# Fitting an antibody to a helix and strand of HU

How can a protein grip a surface where charged side chains lie among small patches of hydrocarbon? Covering the hydrocarbon is favorable, but covering a charge strips away water that something must replace. That was the problem posed by this site on our target, the DNA-binding protein HU from Nostoc sp.

The target sequence: MNKGELVDAVAEKASVTKKQADAVLTAALETIIEAVSSGDKVTLVGFGSFESRERKAREGRNPKTNEKMEIPATRVPAFSAGKLFREKVAPPKA

The starting antibody Fv: VH: QVQLVQSGAEVKKPGASVKVSCKASGYTFTKYNMHWVRQAPGQGLEWIGYIFPKDGFTYYNQKFKNRVTMTRDTSTSTAYMELSRLRSEDTAVYYCARFGLLREHYVLVMDIWGQGTTLTVSS VL: DIQMTQSPSSLSASVGDRVTITCKASQSLQLLSRNYLNWYQQKPGKAPKLLIYAASILQSGVPSRFSGSGSGTDFTLTISPVQAEDFATYYCQQSLTEPFTFGAGTKLELK

In silico complex, binder last:
């Protein structure tokens, strides 16, 4: 499922036009990007959360030369699925 | 009110180091990246890098790699930029700027700037 | 690295004029629908002041005679009508990718 197919499904589910669904979805993604980039956590209760996490500097290999190189410290976006979402994917034992 | 107050003017000789301070007030210091920008006399603006005060993460413009160190003291809400092995071309006004999230439109931008610190490097 | 080309380097205008300043990026500044292009005003001896962010959004407290437009690689700052207090240097700046980069500036001189 790509973005276009998701927009179509959202438009049908919410009884709105595809143009409206696309605009709302795009605005939501932009807002999450900006918030997480600022160090904020975006929490959607019952779904999960988006946040930035530090990845410490480490040693790696140049993919072209296979020589050792330092991979500098960075920050990465991360998603943490909420309990209900995780349980829908992997149900607990009956 | 949000403000950034920088340390006073510095005069240094080539080969020395300088450490500029930027004291933040009126907002949560640890929530926003602090950027540093410089401006040589009669010239445009040049980006140096940033520090994230919460964890001390830094990112430097490669032009200044190995000569710049950014630190902070969260207990005093103060950011620091140190530039070593000074040259005459490092003569400039140095600014700190908050990279803030503007809540009205949810956009990250350098919204609040310090008053600038003049560095003169001469023999 | 993204290069920012600003034009003109200087211009003169009378109070009441309409002035346009252009800024070109060496690659698109657009991510999704948002353009990561900001405009700053700097008066002599002062720190830069944010005027416009996200290409077209006016910063709080900035007069409505300032406006921004454009998308992708081509952006414009418009001042209409120019006032005496608008004498300054104007900088565009991209904030899409590090290193953040500025245009060389446009000096607006009032006669």
């Amino acid at each position: 499922m790509n973005k276009g197919e998701l927009v179509d499904a959202v438009a049908e589910k919410a009884s709105v036009t595809k143009k409206q669904a696309d605009a709302v979805l795009t605005a939501a993604l932009e807002t999450i990007i900006e918030a997480v980039s600022s160090g904020d956590k975006v929490t959607l209760v019952g779904f999960g959360s988006f946040e930035s996490r530090e990845r410490k500097a480490r040693e790696g290999r140049n993919p072209k030369t296979n020589e050792k190189m330092e991979i500098p410290a960075t920050r990465v976006p991360a998603f943490s699925a909420g309990k209900l979402f995780r349980e829908k994917v992997a149900p607990p034992k009956a | 009110q949000v403000q950034l107050v920088q340390s006073g003017a510095e005069v240094k000789k080539p080969g020395a180091s300088v450490k500029v301070s930027c004291k933040a007030s009126g907002y949560t210091f640890t929530k926003y990246n602090m950027h540093w920008v410089r401006q040589a006399p009669g010239q445009g603006l040049e980006w140096i890098g940033y520090i994230f005060p919460k964890d001390g993460f830094t990112y430097y413009n490669q032009k200044f790699k190995n000569r710049v160190t950014m630190t902070r003291d969260t207990s005093t809400s103060t950011a620091y930029m140190e530039l070593s092995r000074l040259r005459s071309e490092d003569t400039a006004v140095y600014y700190c700027a908050r990279f803030g999230l503007l809540r009205e439109h949810y956009v990250l931008v350098m919204d609040i700037w310090g008053q600038g610190t003049t560095l003169t490097v001469s023999s | 690295d993204i290069q920012m080309t600003q034009s003109p380097s200087s211009l003169s205008a009378s109070v009441g004029d309409r002035v346009t300043i252009t800024c070109k990026a060496s690659q698109s500044l657009q991510l999704l629908s948002r353009n990561y292009l900001n405009w700053y005003q700097q008066k002599p001896g002062k720190a830069p002041k944010l005027l416009i962010y996200a290409a077209s959004i006016l910063q709080s407290g900035v007069p409505s005679r300032f406006s921004g437009s454009g998308s992708g690689t081509d952006f414009t700052l418009t001042i209409s009508p120019v006032q005496a207090e608008d004498f300054a240097t104007y900088y565009c700046q991209q904030s899409l990718t590090e290193p953040f980069t500025f245009g060389a500036g446009t000096k607006l001189e009032l006669k």

I'll mark the antibody's heavy and light chain residues H: and L:, numbered sequentially along each chain rather than by an antibody scheme. Residues without a prefix belong to HU. At each step, a script changed the best design so far, the incumbent, and the variant was compared with it. Every structure and every shift in binding came from computation, and none was checked by measurement.

## The helix glutamates and the neighboring strands

We began with H:Thr58→Ala/H:Val107→Ile/L:Ser33→Thr, and the predicted hold on HU was firmer. The larger H:Ile107 packed against Glu34, which valine had only grazed. L:Thr33 kept serine's hydrogen bonds to Glu30, H:58 had no steady contact either way, and H:Asp55 gained a salt bridge to Arg75. No single change could be credited, and all three entered the incumbent.

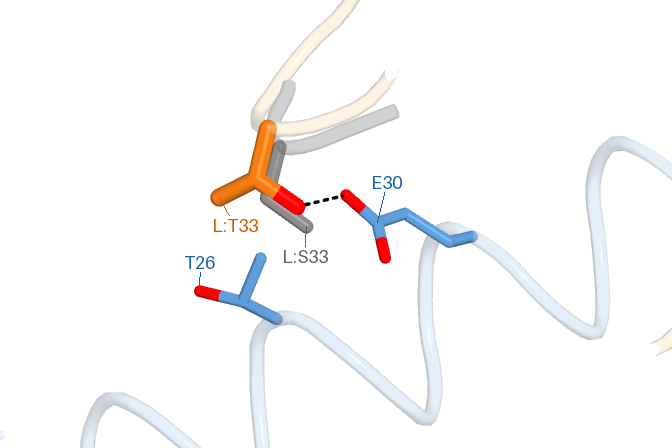
L:Ser33→Thr beside Thr26 and Glu30, with the old side chain gray, the new one orange and the target's residues blue. Dashes in these pictures mark polar contacts in a single prediction; some don't hold up in repeat predictions, and the text doesn't count them.

The H:Asn33→Leu variant was no different from the incumbent in modelled binding. Asparagine had made no steady contact, and leucine only brushed Ser37, so the incumbent stayed.

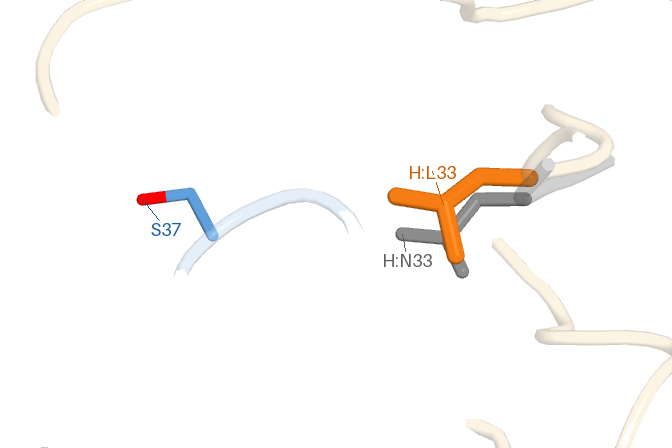
H:Asn33→Leu beside Ser37.

The computed outcome for H:Phe52→Ile/H:Asp55→Glu was a loss. H:52 traded Gly39 for Arg75. The longer H:Glu55 kept the salt bridge to Arg75 but came close to Glu54, so repulsion between carboxylates may have contributed.

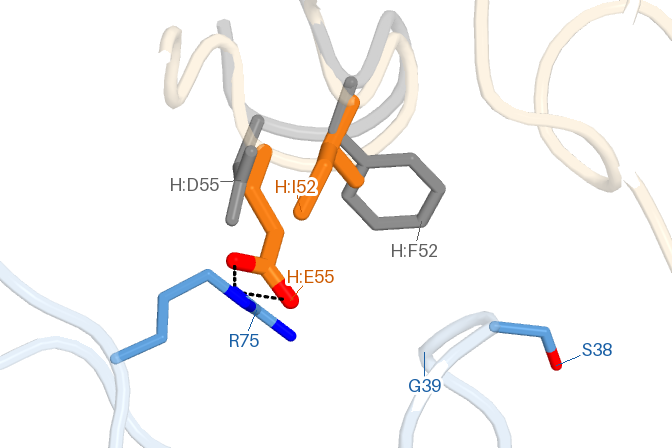
H:Phe52→Ile/H:Asp55→Glu with Ser38, Gly39 and Arg75.

Predicted affinity for H:Phe57→Trp/H:Leu108→Tyr/L:Arg34→Tyr went down. H:Phe57 had covered Glu54, Ala73, Thr74 and Arg75, whereas tryptophan reached only Arg75. H:Tyr108 lost leucine's packing on Ser37 and its backbone hydrogen bond to Glu34. A new backbone bond from L:Tyr34 to Glu30 apparently did not compensate.

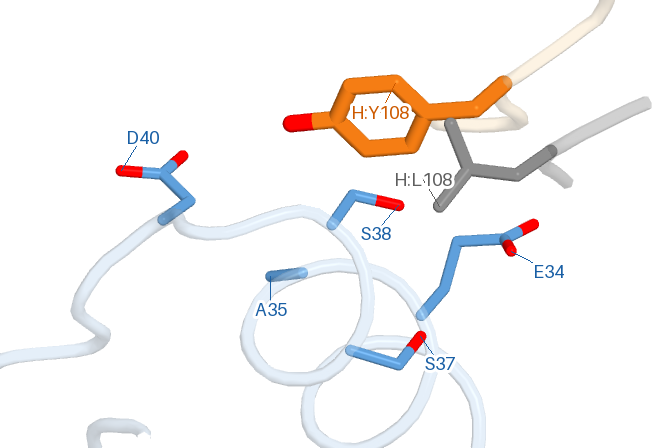
H:Leu108→Tyr among Glu34, Ala35, Ser37, Ser38 and Asp40.

In our screen, H:Asn33→Leu/H:Phe57→Gln was predicted to strengthen binding slightly. This time H:Leu33 rested on Ser38. Glutamine kept only the Glu54 contact, while H:Tyr59 took over Ala73 and Arg75. Since leucine alone had been neutral, glutamine seemed to help, by itself or in partnership. Both were carried forward.

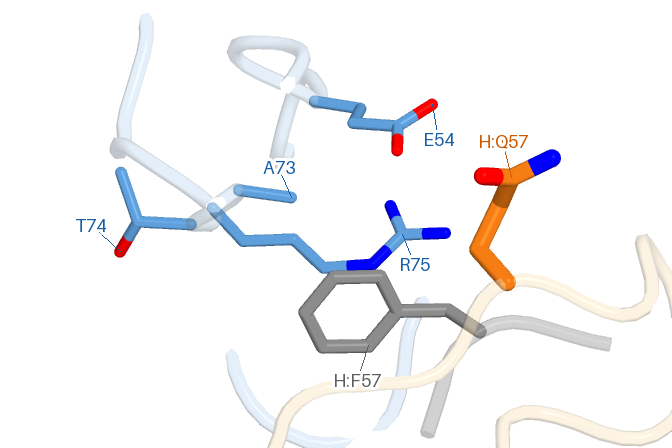
H:Phe57→Gln with Glu54, Ala73, Thr74 and Arg75.

## Along the helix, from Thr26 to Ser38

Introducing L:Thr33→His gave a decline in predicted binding. Histidine kept the Thr26 contact and the backbone bond to Glu30, but lost the side-chain hydrogen bond. A small hydroxyl, as in serine or threonine, probably suited that carboxylate better.

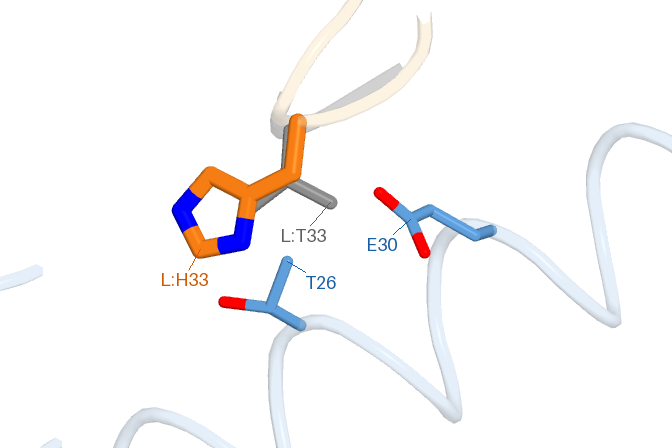
L:Thr33→His beside Thr26 and Glu30.

With L:Glu98→Leu, the modelled hold was neither firmer nor looser than the incumbent's. Neither side chain steadily touched HU, and glutamate stayed.

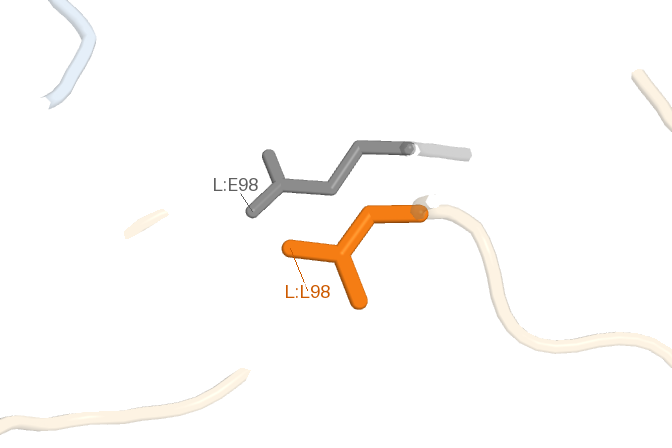
L:Glu98→Leu, with no target residue near enough to draw.

The H:Leu101→Ile variant was predicted to be a slightly stronger binder, and became the incumbent. Both isomers lay against Glu34 and Ser38, so the contacts did not explain the difference.

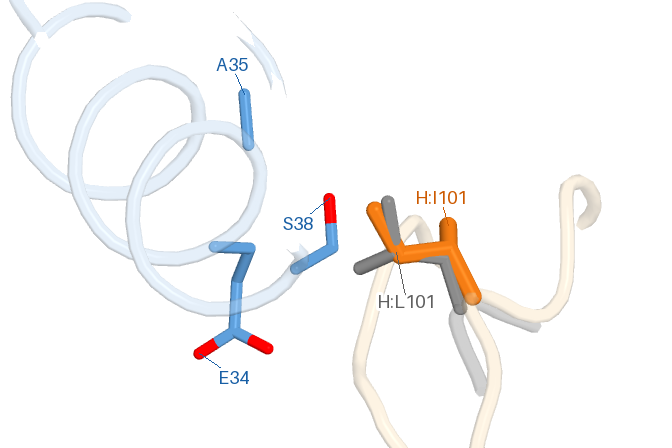
H:Leu101→Ile with Glu34, Ala35 and Ser38.

For L:Leu32→Arg, the computed outcome was a large loss. Leucine had nestled against Leu29 and Glu30, and the variant could not be placed reliably on HU. Presumably this spot needed nonpolar packing, which a long, charged side chain could not supply even with a glutamate nearby.

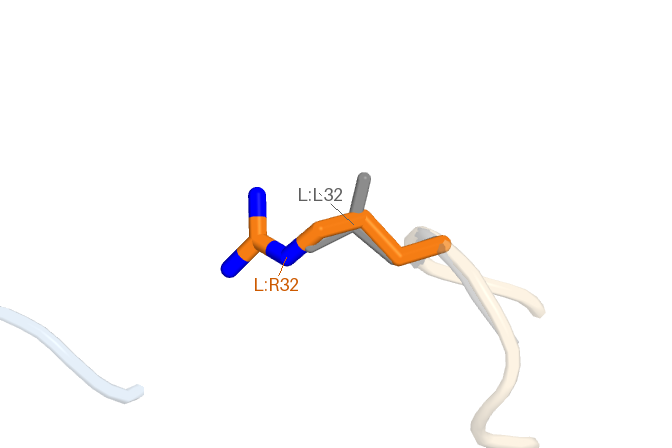
L:Leu32→Arg, with the old binder laid onto the new pose and no target residue near enough to draw.

## Around Glu34 and the end of the helix

Predicted affinity for H:Phe52→Leu/H:Ile101→Met stayed about the same. H:52 moved from Gly39 to Arg75, and methionine kept Glu34 but released Ser38. A new hydrogen bond from H:Tyr59 to Glu54 may have offset the lost packing. Neither change was kept.

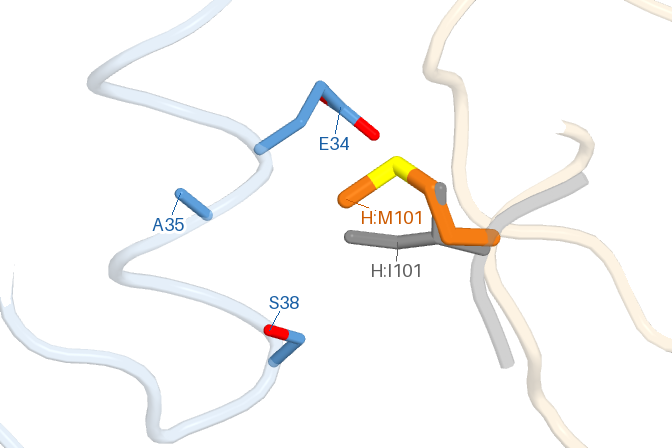
H:Ile101→Met with Glu34, Ala35 and Ser38.

The next step, H:Phe52→Tyr/L:Tyr36→Lys, was predicted to weaken binding greatly. L:Tyr36 had both packed against Glu34 and hydrogen-bonded to it, a double role that lysine's charge might not replace. With two changes and no trustworthy pose, the cause remained open.

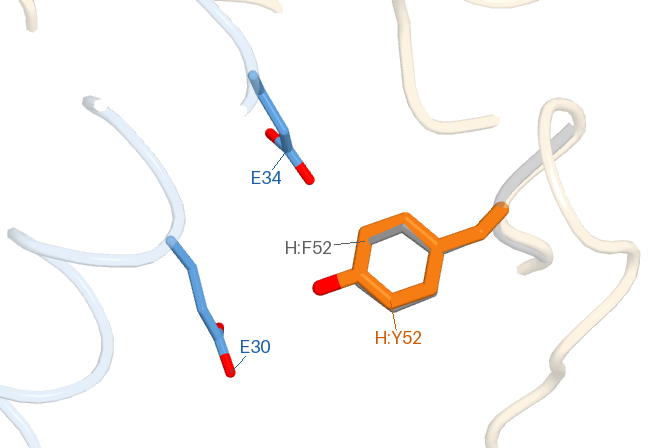
H:Phe52→Tyr with Glu30 and Glu34, the old binder laid onto the new pose.

Introducing H:Leu102→Ile brought no real shift in computed binding. Neither residue made a lasting contact with HU, and leucine remained.

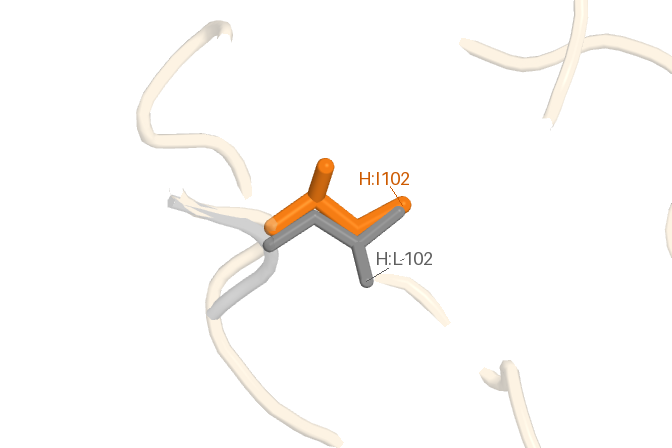
H:Leu102→Ile, with no target residue near enough to draw.

Judged against the incumbent, the predicted hold of H:Leu33→Asn/H:Ile101→Met/H:Leu102→Ile was looser. Both H:33 and H:101 let go of Ser38, while H:102 still had no steady contact. Uncovering Ser38 was a tempting explanation, but H:Phe52→Leu/H:Ile101→Met had lost the same contacts at no evident cost.

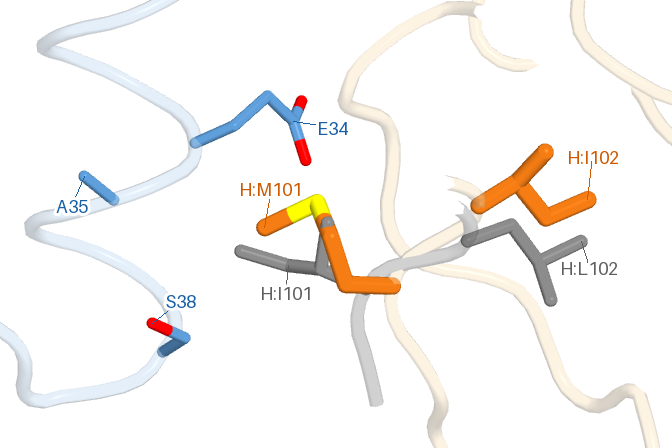
H:Ile101→Met/H:Leu102→Ile with Glu34, Ala35 and Ser38.

The modelled outcome for H:Gln57→Arg/H:Leu108→Tyr/L:Tyr36→Asn was a large loss. All three original residues had made hydrogen bonds, H:Gln57 to Glu54 and the others to Glu34. No dependable structure emerged to show which change mattered.

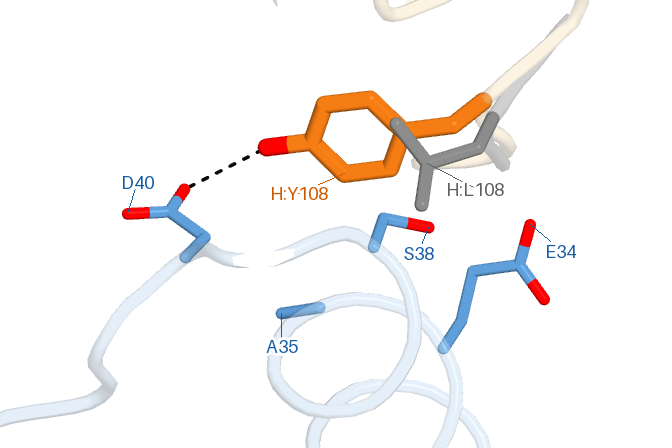
H:Leu108→Tyr with Glu34, Ala35, Ser38 and Asp40, the old binder laid onto the new pose.

## The patch at Thr31 and Ala35

Predicted affinity for H:Phe52→Leu/H:Tyr106→Arg/L:Ile57→Leu was about level, so the incumbent stood. H:Tyr106 had spanned Thr31, Glu34 and Ala35, whereas arginine only skimmed Glu34. L:57 remained out of steady contact. New packing by H:Leu52 and H:Tyr50 on Arg75, and by H:Leu108 on Glu34, may have compensated.

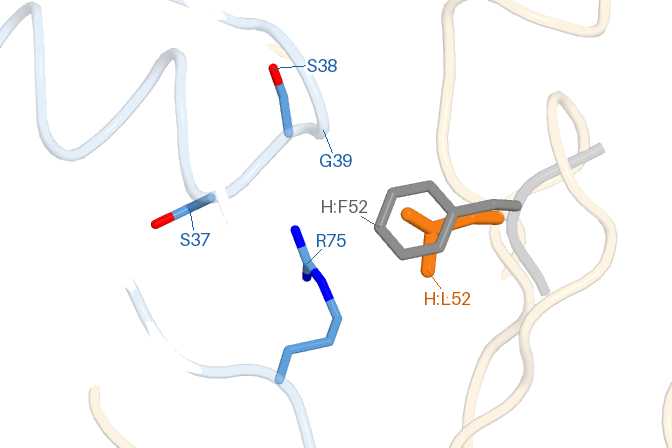
H:Phe52→Leu with Ser37, Ser38, Gly39 and Arg75.

On its own, H:Tyr106→Ile was predicted to weaken binding. Isoleucine held Thr31 but not Glu34 or Ala35, suggesting that it lacked the ring's reach across the helix.

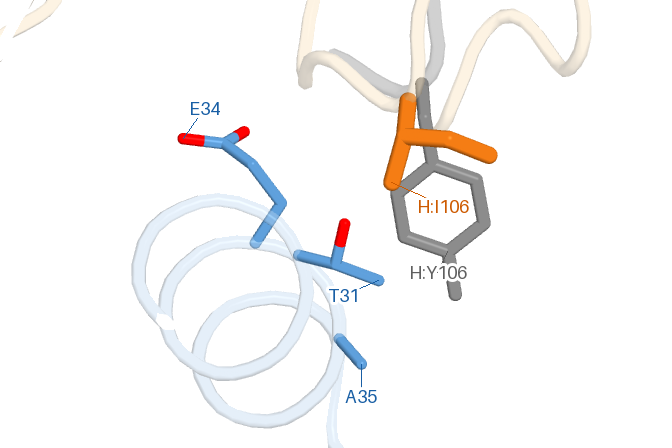
H:Tyr106→Ile with Thr31, Glu34 and Ala35.

Introducing H:Tyr106→Leu produced a decline in modelled binding. Leucine made only glancing contact with Thr31 and Glu34. Again a smaller aliphatic group seemed a poor substitute for a broad ring, despite new polar contacts to Arg75 elsewhere.

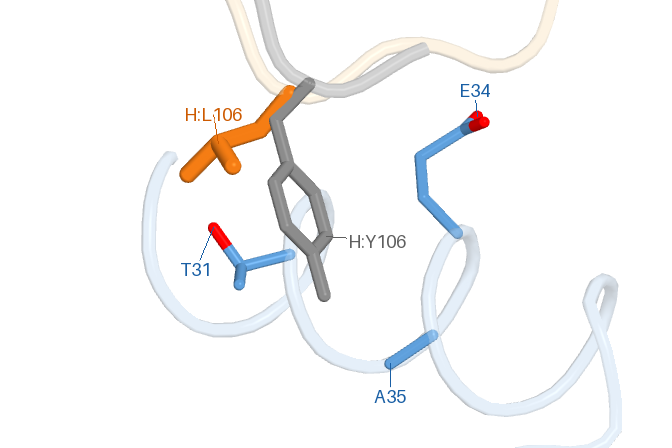
H:Tyr106→Leu with Thr31, Glu34 and Ala35.

## From Glu34 to the Gly39 loop

With H:Leu33→Asn/H:Phe52→Leu/H:Ile101→Met, the predicted hold was far looser. H:Asn33 replaced packing on Ser38 with a hydrogen bond to its backbone, H:Leu52 hardly reached Gly39, and H:Met101 lay on Ser38 and Asp40. Elsewhere, contacts with Pro72, Ala73 and Thr74 disappeared. The same H:52 and H:101 changes had been neutral with H:Leu33 present, so leucine mattered in this background, perhaps by helping to seat the heavy chain.

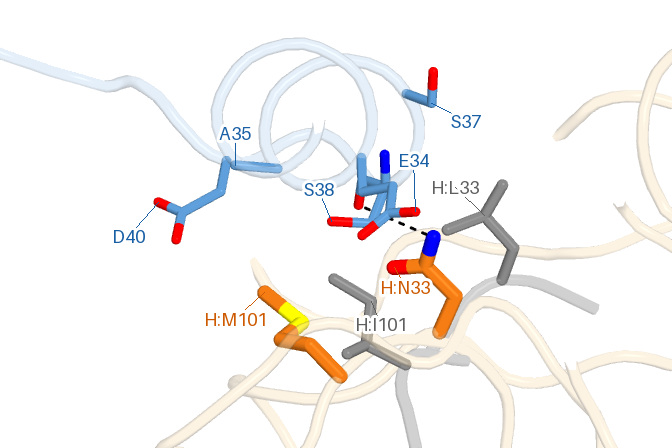
H:Leu33→Asn/H:Ile101→Met with Glu34, Ala35, Ser37, Ser38 and Asp40.

The H:Phe52→Trp/L:Tyr36→Arg variant was computed to be a far weaker binder than the incumbent. The original rings had rested on Gly39 and Glu34 respectively, and the variant had no credible pose. Added bulk at H:52, the loss of L:Tyr36, or both could have been responsible.

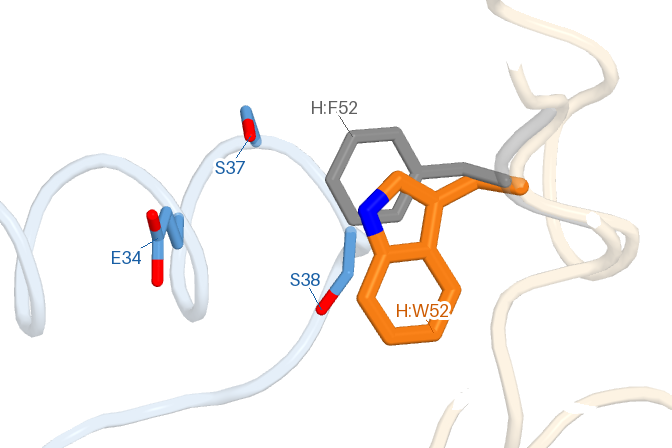
H:Phe52→Trp with Glu34, Ser37 and Ser38, the old binder laid onto the new pose.

## The whole interface

The best design carried H:Asn33→Leu/H:Phe57→Gln/H:Thr58→Ala/H:Leu101→Ile/H:Val107→Ile/L:Ser33→Thr. It was predicted to bind far better than the start, and its interface was modelled with moderate confidence.

Its sequence: VH: QVQLVQSGAEVKKPGASVKVSCKASGYTFTKYLMHWVRQAPGQGLEWIGYIFPKDGQAYYNQKFKNRVTMTRDTSTSTAYMELSRLRSEDTAVYYCARFGILREHYILVMDIWGQGTTLTVSS VL: DIQMTQSPSSLSASVGDRVTITCKASQSLQLLTRNYLNWYQQKPGKAPKLLIYAASILQSGVPSRFSGSGSGTDFTLTISPVQAEDFATYYCQQSLTEPFTFGAGTKLELK

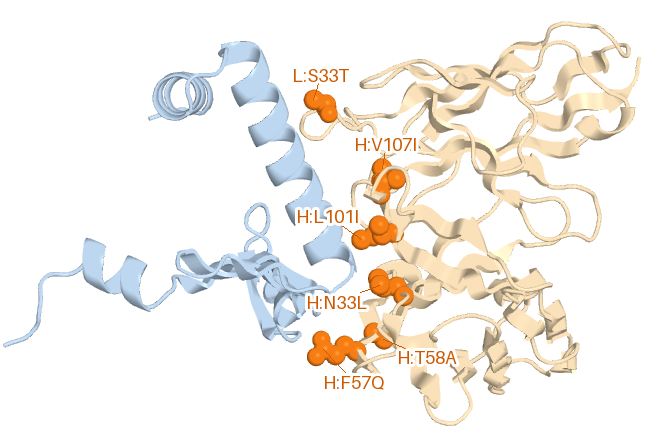
The final complex, with HU pale blue, the binder pale orange and the side chains that differ from the start as orange spheres.

So what did HU want? The predictions favored surrounding the helix glutamates with packing and neutral hydrogen-bond donors. At Glu30, that meant a small hydroxyl at L:33 beside leucine at L:32. At Glu34, it meant L:Tyr36 and the backbone of H:Leu108, with isoleucines at H:101 and H:107 and tyrosine, in preference to an aliphatic residue, at H:106. They also favored leucine at H:33 against Ser38 and glutamine at H:57 facing Glu54, with H:Tyr50 and H:Tyr59 engaging Arg75.

The predictions argued against arginine at L:32 and histidine at L:33. Less certainly, because these changes came in combinations, they disfavored glutamate at H:55, tyrosine at H:108, larger rings at H:52 and replacing L:Tyr36. Although the site was rich in glutamate, no variant that introduced a lysine or arginine was predicted to bind better.